Designing a minibinder against a bacterial nuclease-like protein

The target is a bacterial Phage-Barnase-EndoU-ColicinE5/D-RelE like nuclease 3 domain-containing protein: MSQKYYLEAATPLGKKIHTTKSYWNYIVNRKHPEIKNQKHKAIETLTNPDTIKQSQVDEKVFLYYQKITDKYFCIVAKHLDVNGYIVTAYITKKLAKGKIIWQSQAKLSYSRQKRYNFFTNPV

The starting binder has 65 residues in three helices: DEEEDEEEEDLDFMIYAFAQLTSYIKRKYGKLSPERLHELIDRIFENEELFEKFMSRVEEEYERQ

Computed backbone of the complex, before any changes:
């Protein structure tokens, strides 16, 4: 069954993010050739991100990250009402600036609470 | 350092361009439902010549700022 959109995924924030084939190809051809043939990874990053950050530039823009080996796959989406649109996508060595607003439960388990208690609970 | 700055500027440009696109649509058609806004964006992005011309114009404007 063909889909209306080239790529569409529901995210943990309750948004459906999508794009068209022409716009995805624009990103690949003009901006980030490294994501060529990475539709499956984009869907996974939107559906099961490790971390979501809110952009410092536009409060409706969110960066979805998933770690891949030594790098991160990033999908940048603008959230509208219940839907959103891919702004750009790329592979990067580090997370962009912005506020972490969501993390996967597996990542939270590995993060562990830092040594918060040497300040607040002395014996 | 310089690689991080280029990534951030490219990201900032793409965010700017998307804001310009949505502003253009709102100026042309007025207030729209989210569904109608997405439909118009889809139409623009299905026309490669149109959106590439738009993106080129926006890039020129962005660099002049």
């Amino acid at each position: 069954m063909s889909q209306k959109y080239y790529l569409e995924a529901a995210t943990p924030l309750g948004k459906k993010i999508h794009t068209t084939k022409s716009y995805w190809n624009y990103i690949v051809n003009r901006k980030h050739p490294e994501i060529k043939n990475q539709k499956h990874k984009a869907i996974e990053t939107l559906t099961n991100p490790d971390t979501i950050k809110q952009s410092q530039v536009d409060e409706k823009v969110f960066l979805y990250y998933q770690k891949i080996t030594d790098k991160y796959f990033c999908i940048v989406a603008k959230h509208l009402d219940v839907n959103g649109y891919i702004v750009t996508a790329y592979i990067t060595k580090k997370l962009a600036k912005g506020k972490i607003i969501w993390q996967s439960q597996a990542k939270l388990s590995y993060s562990r609470q830092k040594r918060y208690n040497f300040f607040t609970n002395p014996v | 350092d310089e690689e991080e700055d280029e990534e951030e500027e490219d990201l900032d440009f793409m965010i700017y361009a998307f804001a310009q696109l949505t502003s253009y649509i709102k100026r042309k058609y007025g207030k729209l439902s989210p569904e109608r806004l997405h439909e118009l964006i889809d139409r623009i992005f299905e026309n490669e010549e149109l959106f590439e011309k738009f993106m080129s114009r926006v890039e020129e404007e962005y660099e002049r700022q």

The target's site combines aromatic and aliphatic surfaces (Tyr23, Tyr26, Val76, Tyr85, Val87, Tyr90) with charged residues (Arg30, Lys31, Asp58, Lys78, Lys94). All structures and binding outcomes here are computed, and none has been checked by experiment. Each trial makes replacements in the incumbent, the best binder so far.

1. What does arginine in place of Leu11 do in helix 1? Prediction: modelled affinity increases, and this design becomes the incumbent. Leucine rests against target Val76; arginine keeps that contact and also reaches target Tyr90, forming a hydrogen bond. Its long stem probably stands in for leucine while its polar tip adds an interaction.

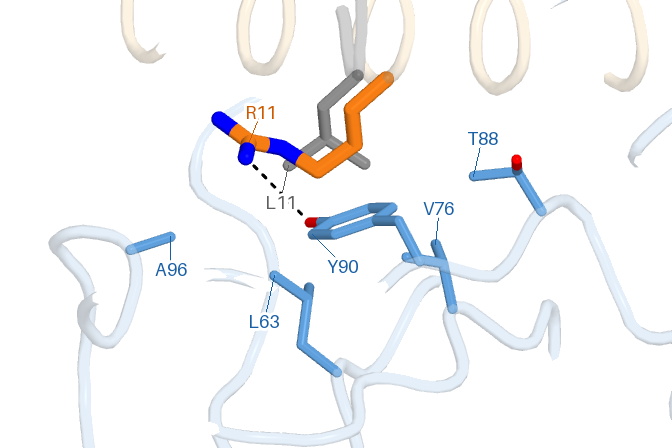
Arginine (orange) in place of Leu11 (gray), with target residues including Val76 and Tyr90 in blue. The close-ups each come from a single predicted structure, whose polar contacts are dashed; some don't hold up in repeat predictions, and the text doesn't count them.

2. How does leucine in place of Phe45 fare in helix 2? Prediction: expected binding is about the same, so the incumbent stays. A backbone hydrogen bond to target Ser22 disappears, but leucine still meets target Tyr23 and Tyr85, suggesting that this packing needs no aromatic ring.

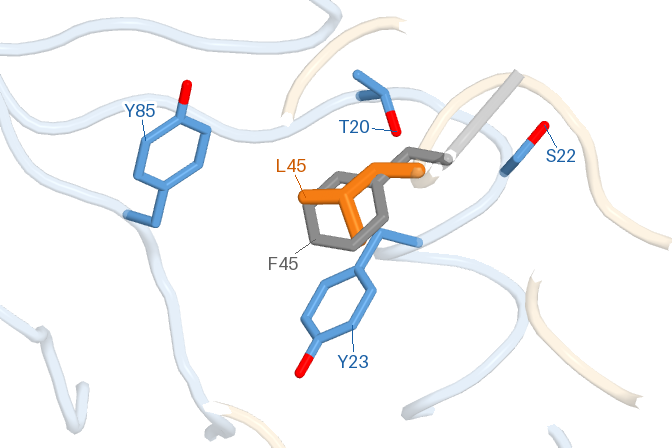
Leucine in place of Phe45, with target Ser22, Tyr23 and Tyr85.

3. What follows from methionine in place of Phe18 and lysine in place of Glu39? Prediction: computed affinity increases, and both are carried forward. In helix 1, methionine keeps phenylalanine's contacts with target Tyr85 and Val87 and trades Lys78 for Tyr23. Position 39 makes no lasting contact either way, so a better fit by flexible methionine is plausible, though untested alone.

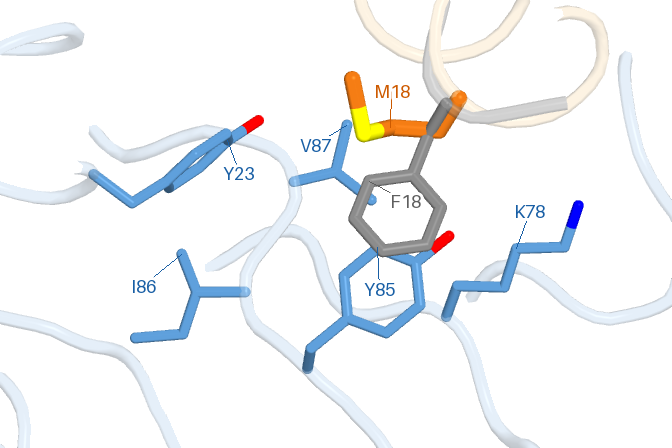
Methionine in place of Phe18, with target Tyr23, Lys78, Tyr85 and Val87.

4. What about isoleucine in place of Met18, lysine in place of Glu48 and leucine in place of Met55? Prediction: modelled affinity decreases sharply, and the incumbent stands. Isoleucine retains target Val87 but loses Tyr23 and Tyr85. In helix 3, position 48 gives up its hydrogen bond to target Ser22, while position 55 still touches target Tyr26. Either loss could contribute.

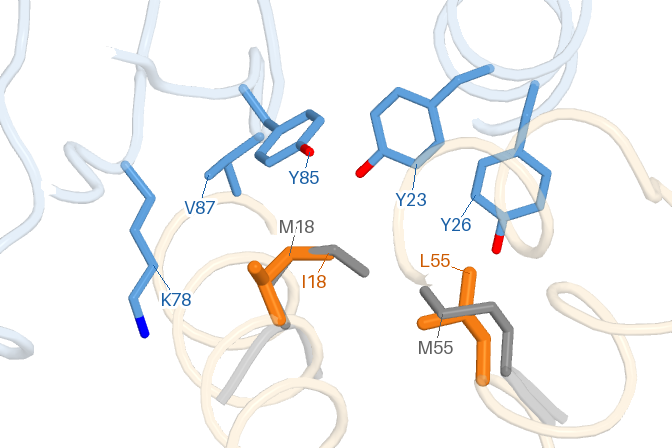
Isoleucine in place of Met18 and leucine in place of Met55, with target Tyr23, Tyr26 and Val87.

5. How do methionine in place of Phe13 and histidine in place of Met18 compare? Prediction: the pair is expected to impair binding greatly and is dropped. Position 13 lets go of target Arg30. Histidine keeps methionine's neighbours and adds hydrogen bonds to target Tyr23 and Tyr85, but these may not repay the cost of burying a polar ring.

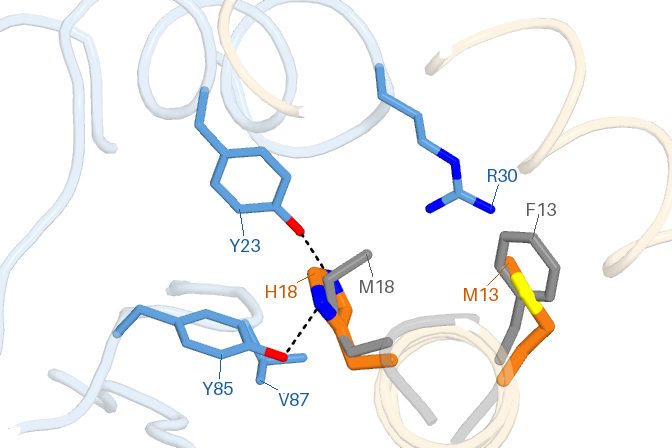
Histidine in place of Met18 and methionine in place of Phe13, with target Tyr23, Arg30 and Tyr85.

6. What comes of asparagine in place of Ala19, isoleucine in place of Thr22 and leucine in place of Phe51? Prediction: together they are expected to improve binding, and all enter the incumbent. Where alanine only grazes target Asp58 and Lys78, asparagine hydrogen-bonds to both, as suits an amide that can donate and accept. Binder Ile22 remains peripheral, and Leu51 preserves packing against target Tyr23 and Tyr26. The new bonds may explain the gain, but no replacement is isolated.

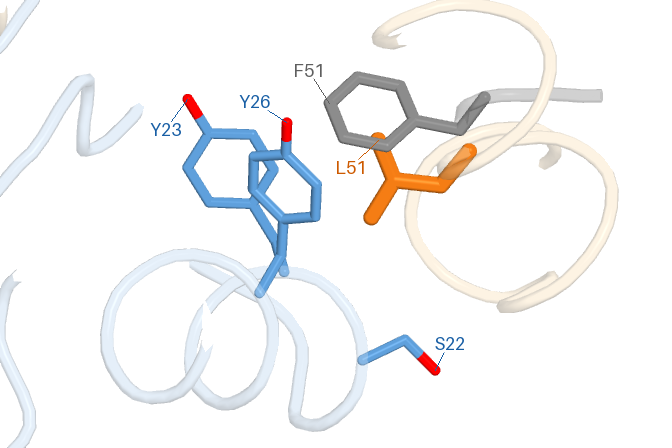
Leucine in place of Phe51, with target Ser22, Tyr23 and Tyr26.

7. What happens with tryptophan in place of His38 and proline in place of loop residue Asn47? Prediction: computed affinity decreases, so neither is kept. Tryptophan lies against target His18, Leu80 and Tyr85, but position 38's hydrogen bonds to Tyr85 vanish. Proline loses a glancing contact with target Ser22 and may also strain the loop.

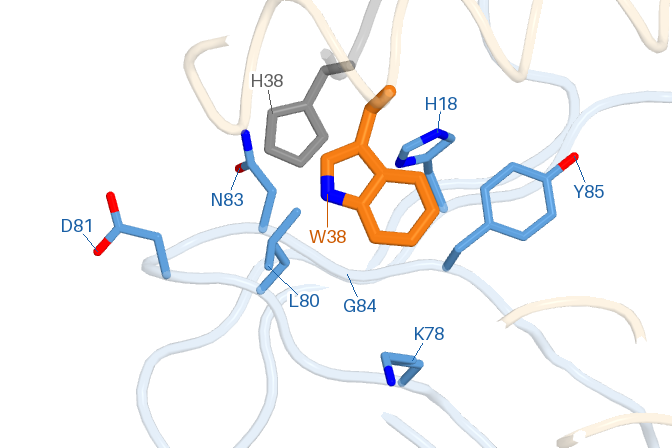
Tryptophan in place of His38, with target His18, Leu80 and Tyr85.

8. How does helix 2 respond to glutamine in place of Leu37, valine in place of Ile41 and leucine in place of Phe45? Prediction: modelled affinity holds level, and the incumbent remains. Position 37 stays off the interface, while both smaller hydrophobic residues still reach target Tyr85, apparently preserving enough packing.

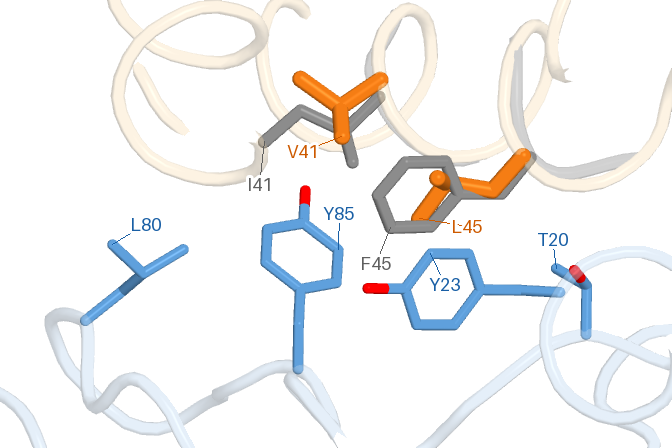
Leucine in place of Phe45 and valine in place of Ile41, with target Tyr23 and Tyr85.

9. What is the effect of alanine in place of both Glu4 and Glu52, with leucine in place of Met18? Prediction: expected binding hardly changes, and none is adopted. The salt bridge from position 4 to target Lys94 goes, as does position 52's faint contact with target Tyr26. Leucine keeps target Lys78 but loses Tyr85 and Val87. The contacts do not explain why this costs so little.

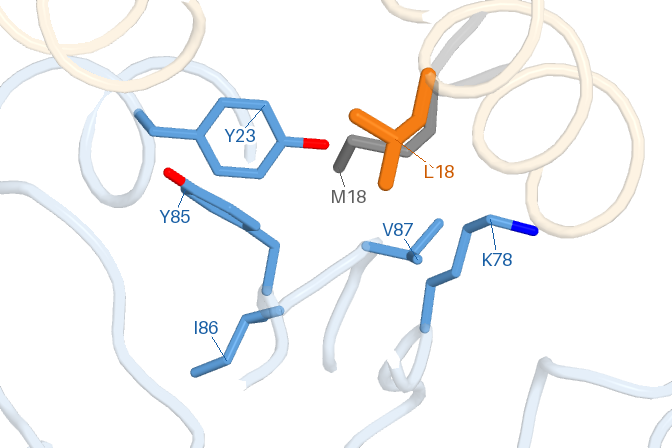
Leucine in place of Met18, with target Lys78, Tyr85 and Val87.

10. What does arginine in place of Met14 bring to helix 1? Prediction: it is expected to impair binding and is set aside. Methionine touches target Tyr26, Val87 and Thr88; arginine keeps only Thr88. Lost hydrophobic packing is a likely cause, perhaps compounded by positive charge near target Arg30 and Lys31.

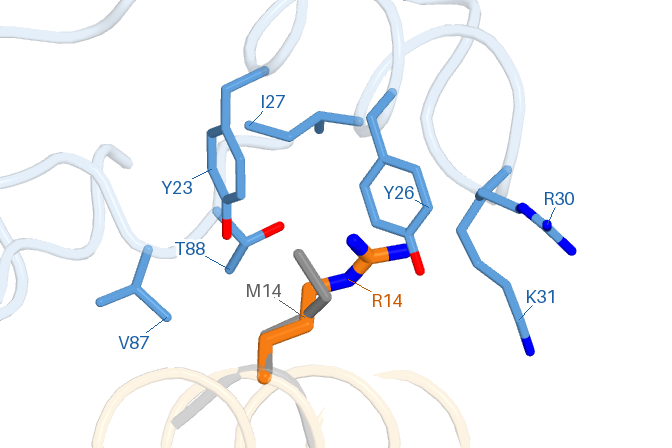
Arginine in place of Met14, with target Tyr26, Arg30, Val87 and Thr88.

11. What about glutamine in place of Asp42, valine in place of Phe45 and serine in place of Glu46? Prediction: computed affinity is similar, leaving the incumbent in place. Glutamine exchanges aspartate's hydrogen bonds to target Tyr5, His18 and Tyr85 for backbone-mediated ones with Lys4 and Tyr85. Valine loses target Tyr85 and serine loses target Thr20, yet both keep their backbone hydrogen bonds, which may cushion the change.

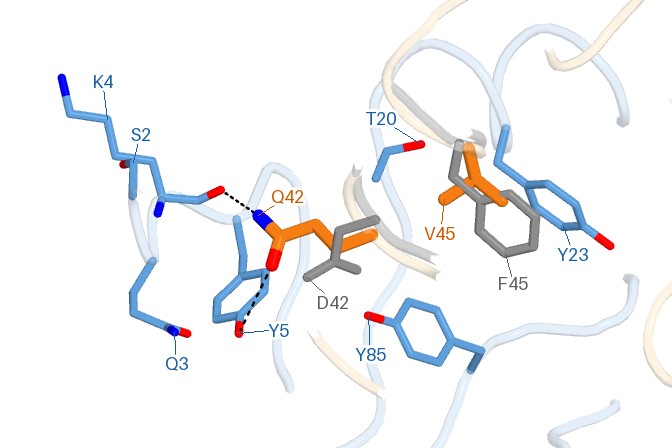
Glutamine in place of Asp42 and valine in place of Phe45, with target Lys4, Tyr5 and Tyr85.

12. How do leucine in place of Asp10 and valine in place of both Arg11 and Ile41 fare? Prediction: modelled affinity decreases, and the incumbent is retained. Position 10 forfeits a salt bridge to target Arg30 and a hydrogen bond to target His32; position 11 loses its bond to target Tyr90. Since trial 8 tolerates binder Val41, these polar losses look the likelier cause.

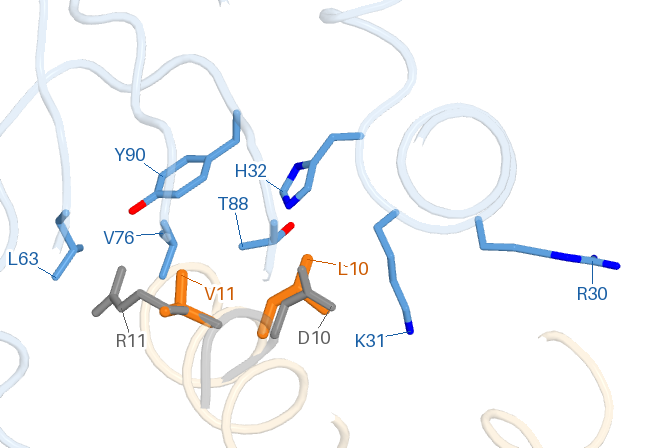
Valine in place of Arg11 and leucine in place of Asp10, with target Arg30, His32 and Tyr90.

13. What does leucine in place of Phe45 do alone in the present incumbent? Prediction: computed affinity again barely moves, and phenylalanine stays. Both residues contact target Thr20, Tyr23 and Tyr85, reinforcing the inference that an aliphatic side chain suffices.

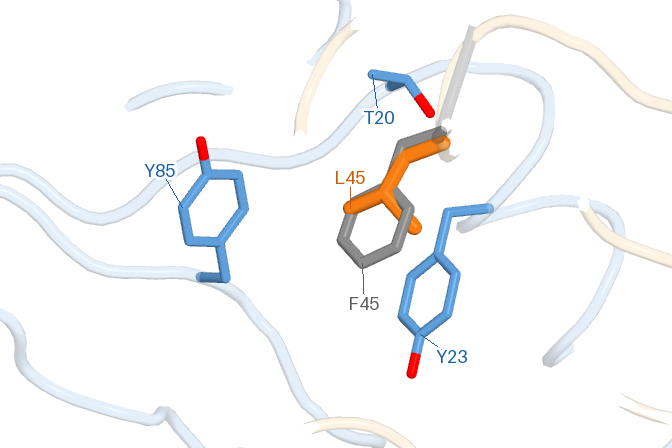
Leucine in place of Phe45, with target Thr20, Tyr23 and Tyr85.

14. What follows from serine in place of Asp5, early in helix 1? Prediction: expected binding is essentially unchanged, as is the incumbent. Neither residue engages the target steadily, so this charge probably contributes little.

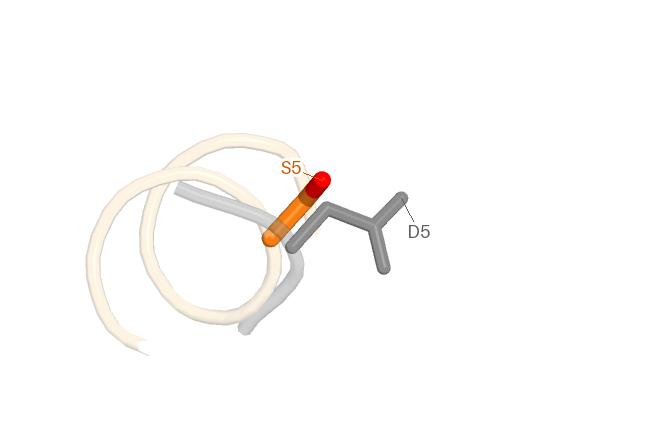
Serine in place of Asp5, with no target residue near enough to draw.

15. What happens with valine in place of both Glu4 and Ile41? Prediction: the combination is expected to impair binding and is discarded. Packing against target Lys94 and Tyr85 persists, but the Lys94 salt bridge is lost. Trial 9 tolerates that loss and trial 8 tolerates binder Val41, so the contacts offer no clear explanation.

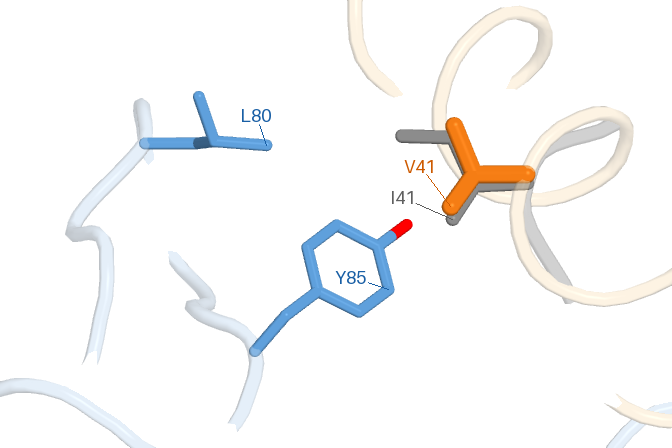
Valine in place of Ile41, with target Leu80 and Tyr85.

16. What comes of aspartate in place of Glu4, lysine in place of Arg11 and asparagine in place of Leu51? Prediction: computed affinity decreases, and none is carried forward. Aspartate maintains the salt bridge to target Lys94, but lysine lacks arginine's hydrogen bond to target Tyr90, and polar asparagine only brushes target Tyr23 and Tyr26. Both losses may matter.

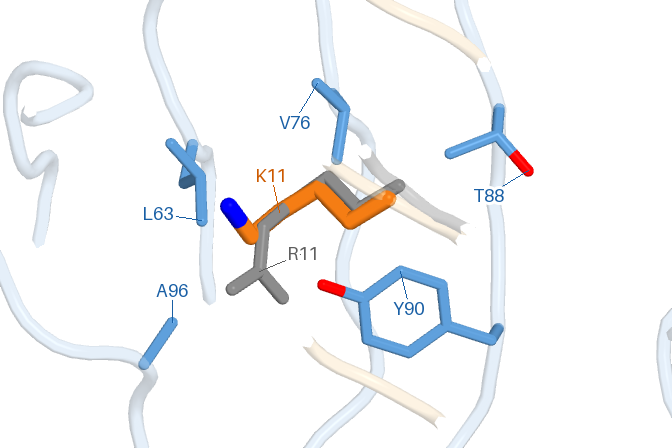
Lysine in place of Arg11, with target Leu63, Val76 and Tyr90.

17. How do asparagine in place of Asp12 and tyrosine in place of His38 compare? Prediction: modelled affinity is about equal, so the incumbent holds. Asparagine sits more firmly against target Val57. Tyrosine loses one hydrogen bond to target Tyr85 but, unlike tryptophan, preserves the backbone bond and the contact with target Asn83, which may be why it is tolerated.

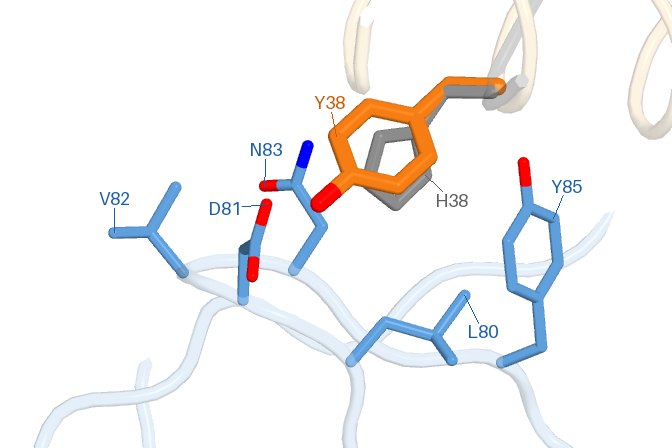
Tyrosine in place of His38, with target Leu80, Asn83 and Tyr85.

The best design combines trials 1, 3 and 6, has a confidently modelled interface, and is predicted to bind far better than the starting binder: DEEEDEEEEDRDFMIYAMNQLISYIKRKYGKLSPERLHKLIDRIFENEELLEKFMSRVEEEYERQ

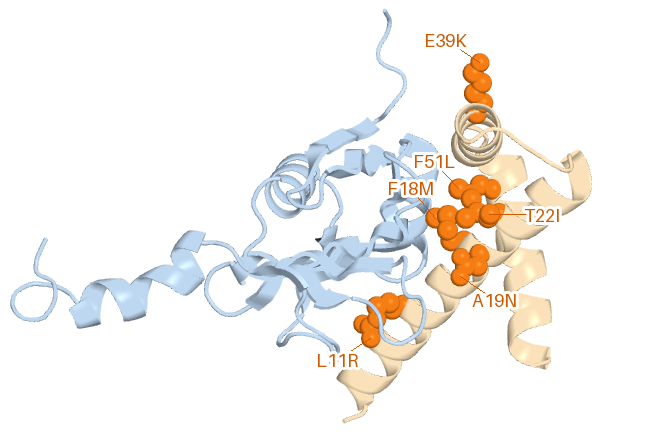
The final complex, with the target pale blue, the binder pale orange and the replaced side chains as orange spheres.

In helix 1, the predictions favor Arg11 reaching target Tyr90 and hydrophobic Met14 against target Tyr26 and Val87. Grouped replacements also point to flexible, nonpolar Met18 beside target Tyr85, Asn19 bridging target Asp58 and Lys78, and acidic Asp10 facing target Arg30.

In helices 2 and 3, they favor histidine or tyrosine at position 38 and hydrophobic side chains at 41, 45 and 51 against the target's tyrosines, with leucine sufficient at the latter two. They disfavor arginine at 14 and, less certainly because other replacements accompany them, isoleucine or histidine at 18, tryptophan at 38, asparagine at 51, and any loss of the hydrogen bonds at 10 and 11.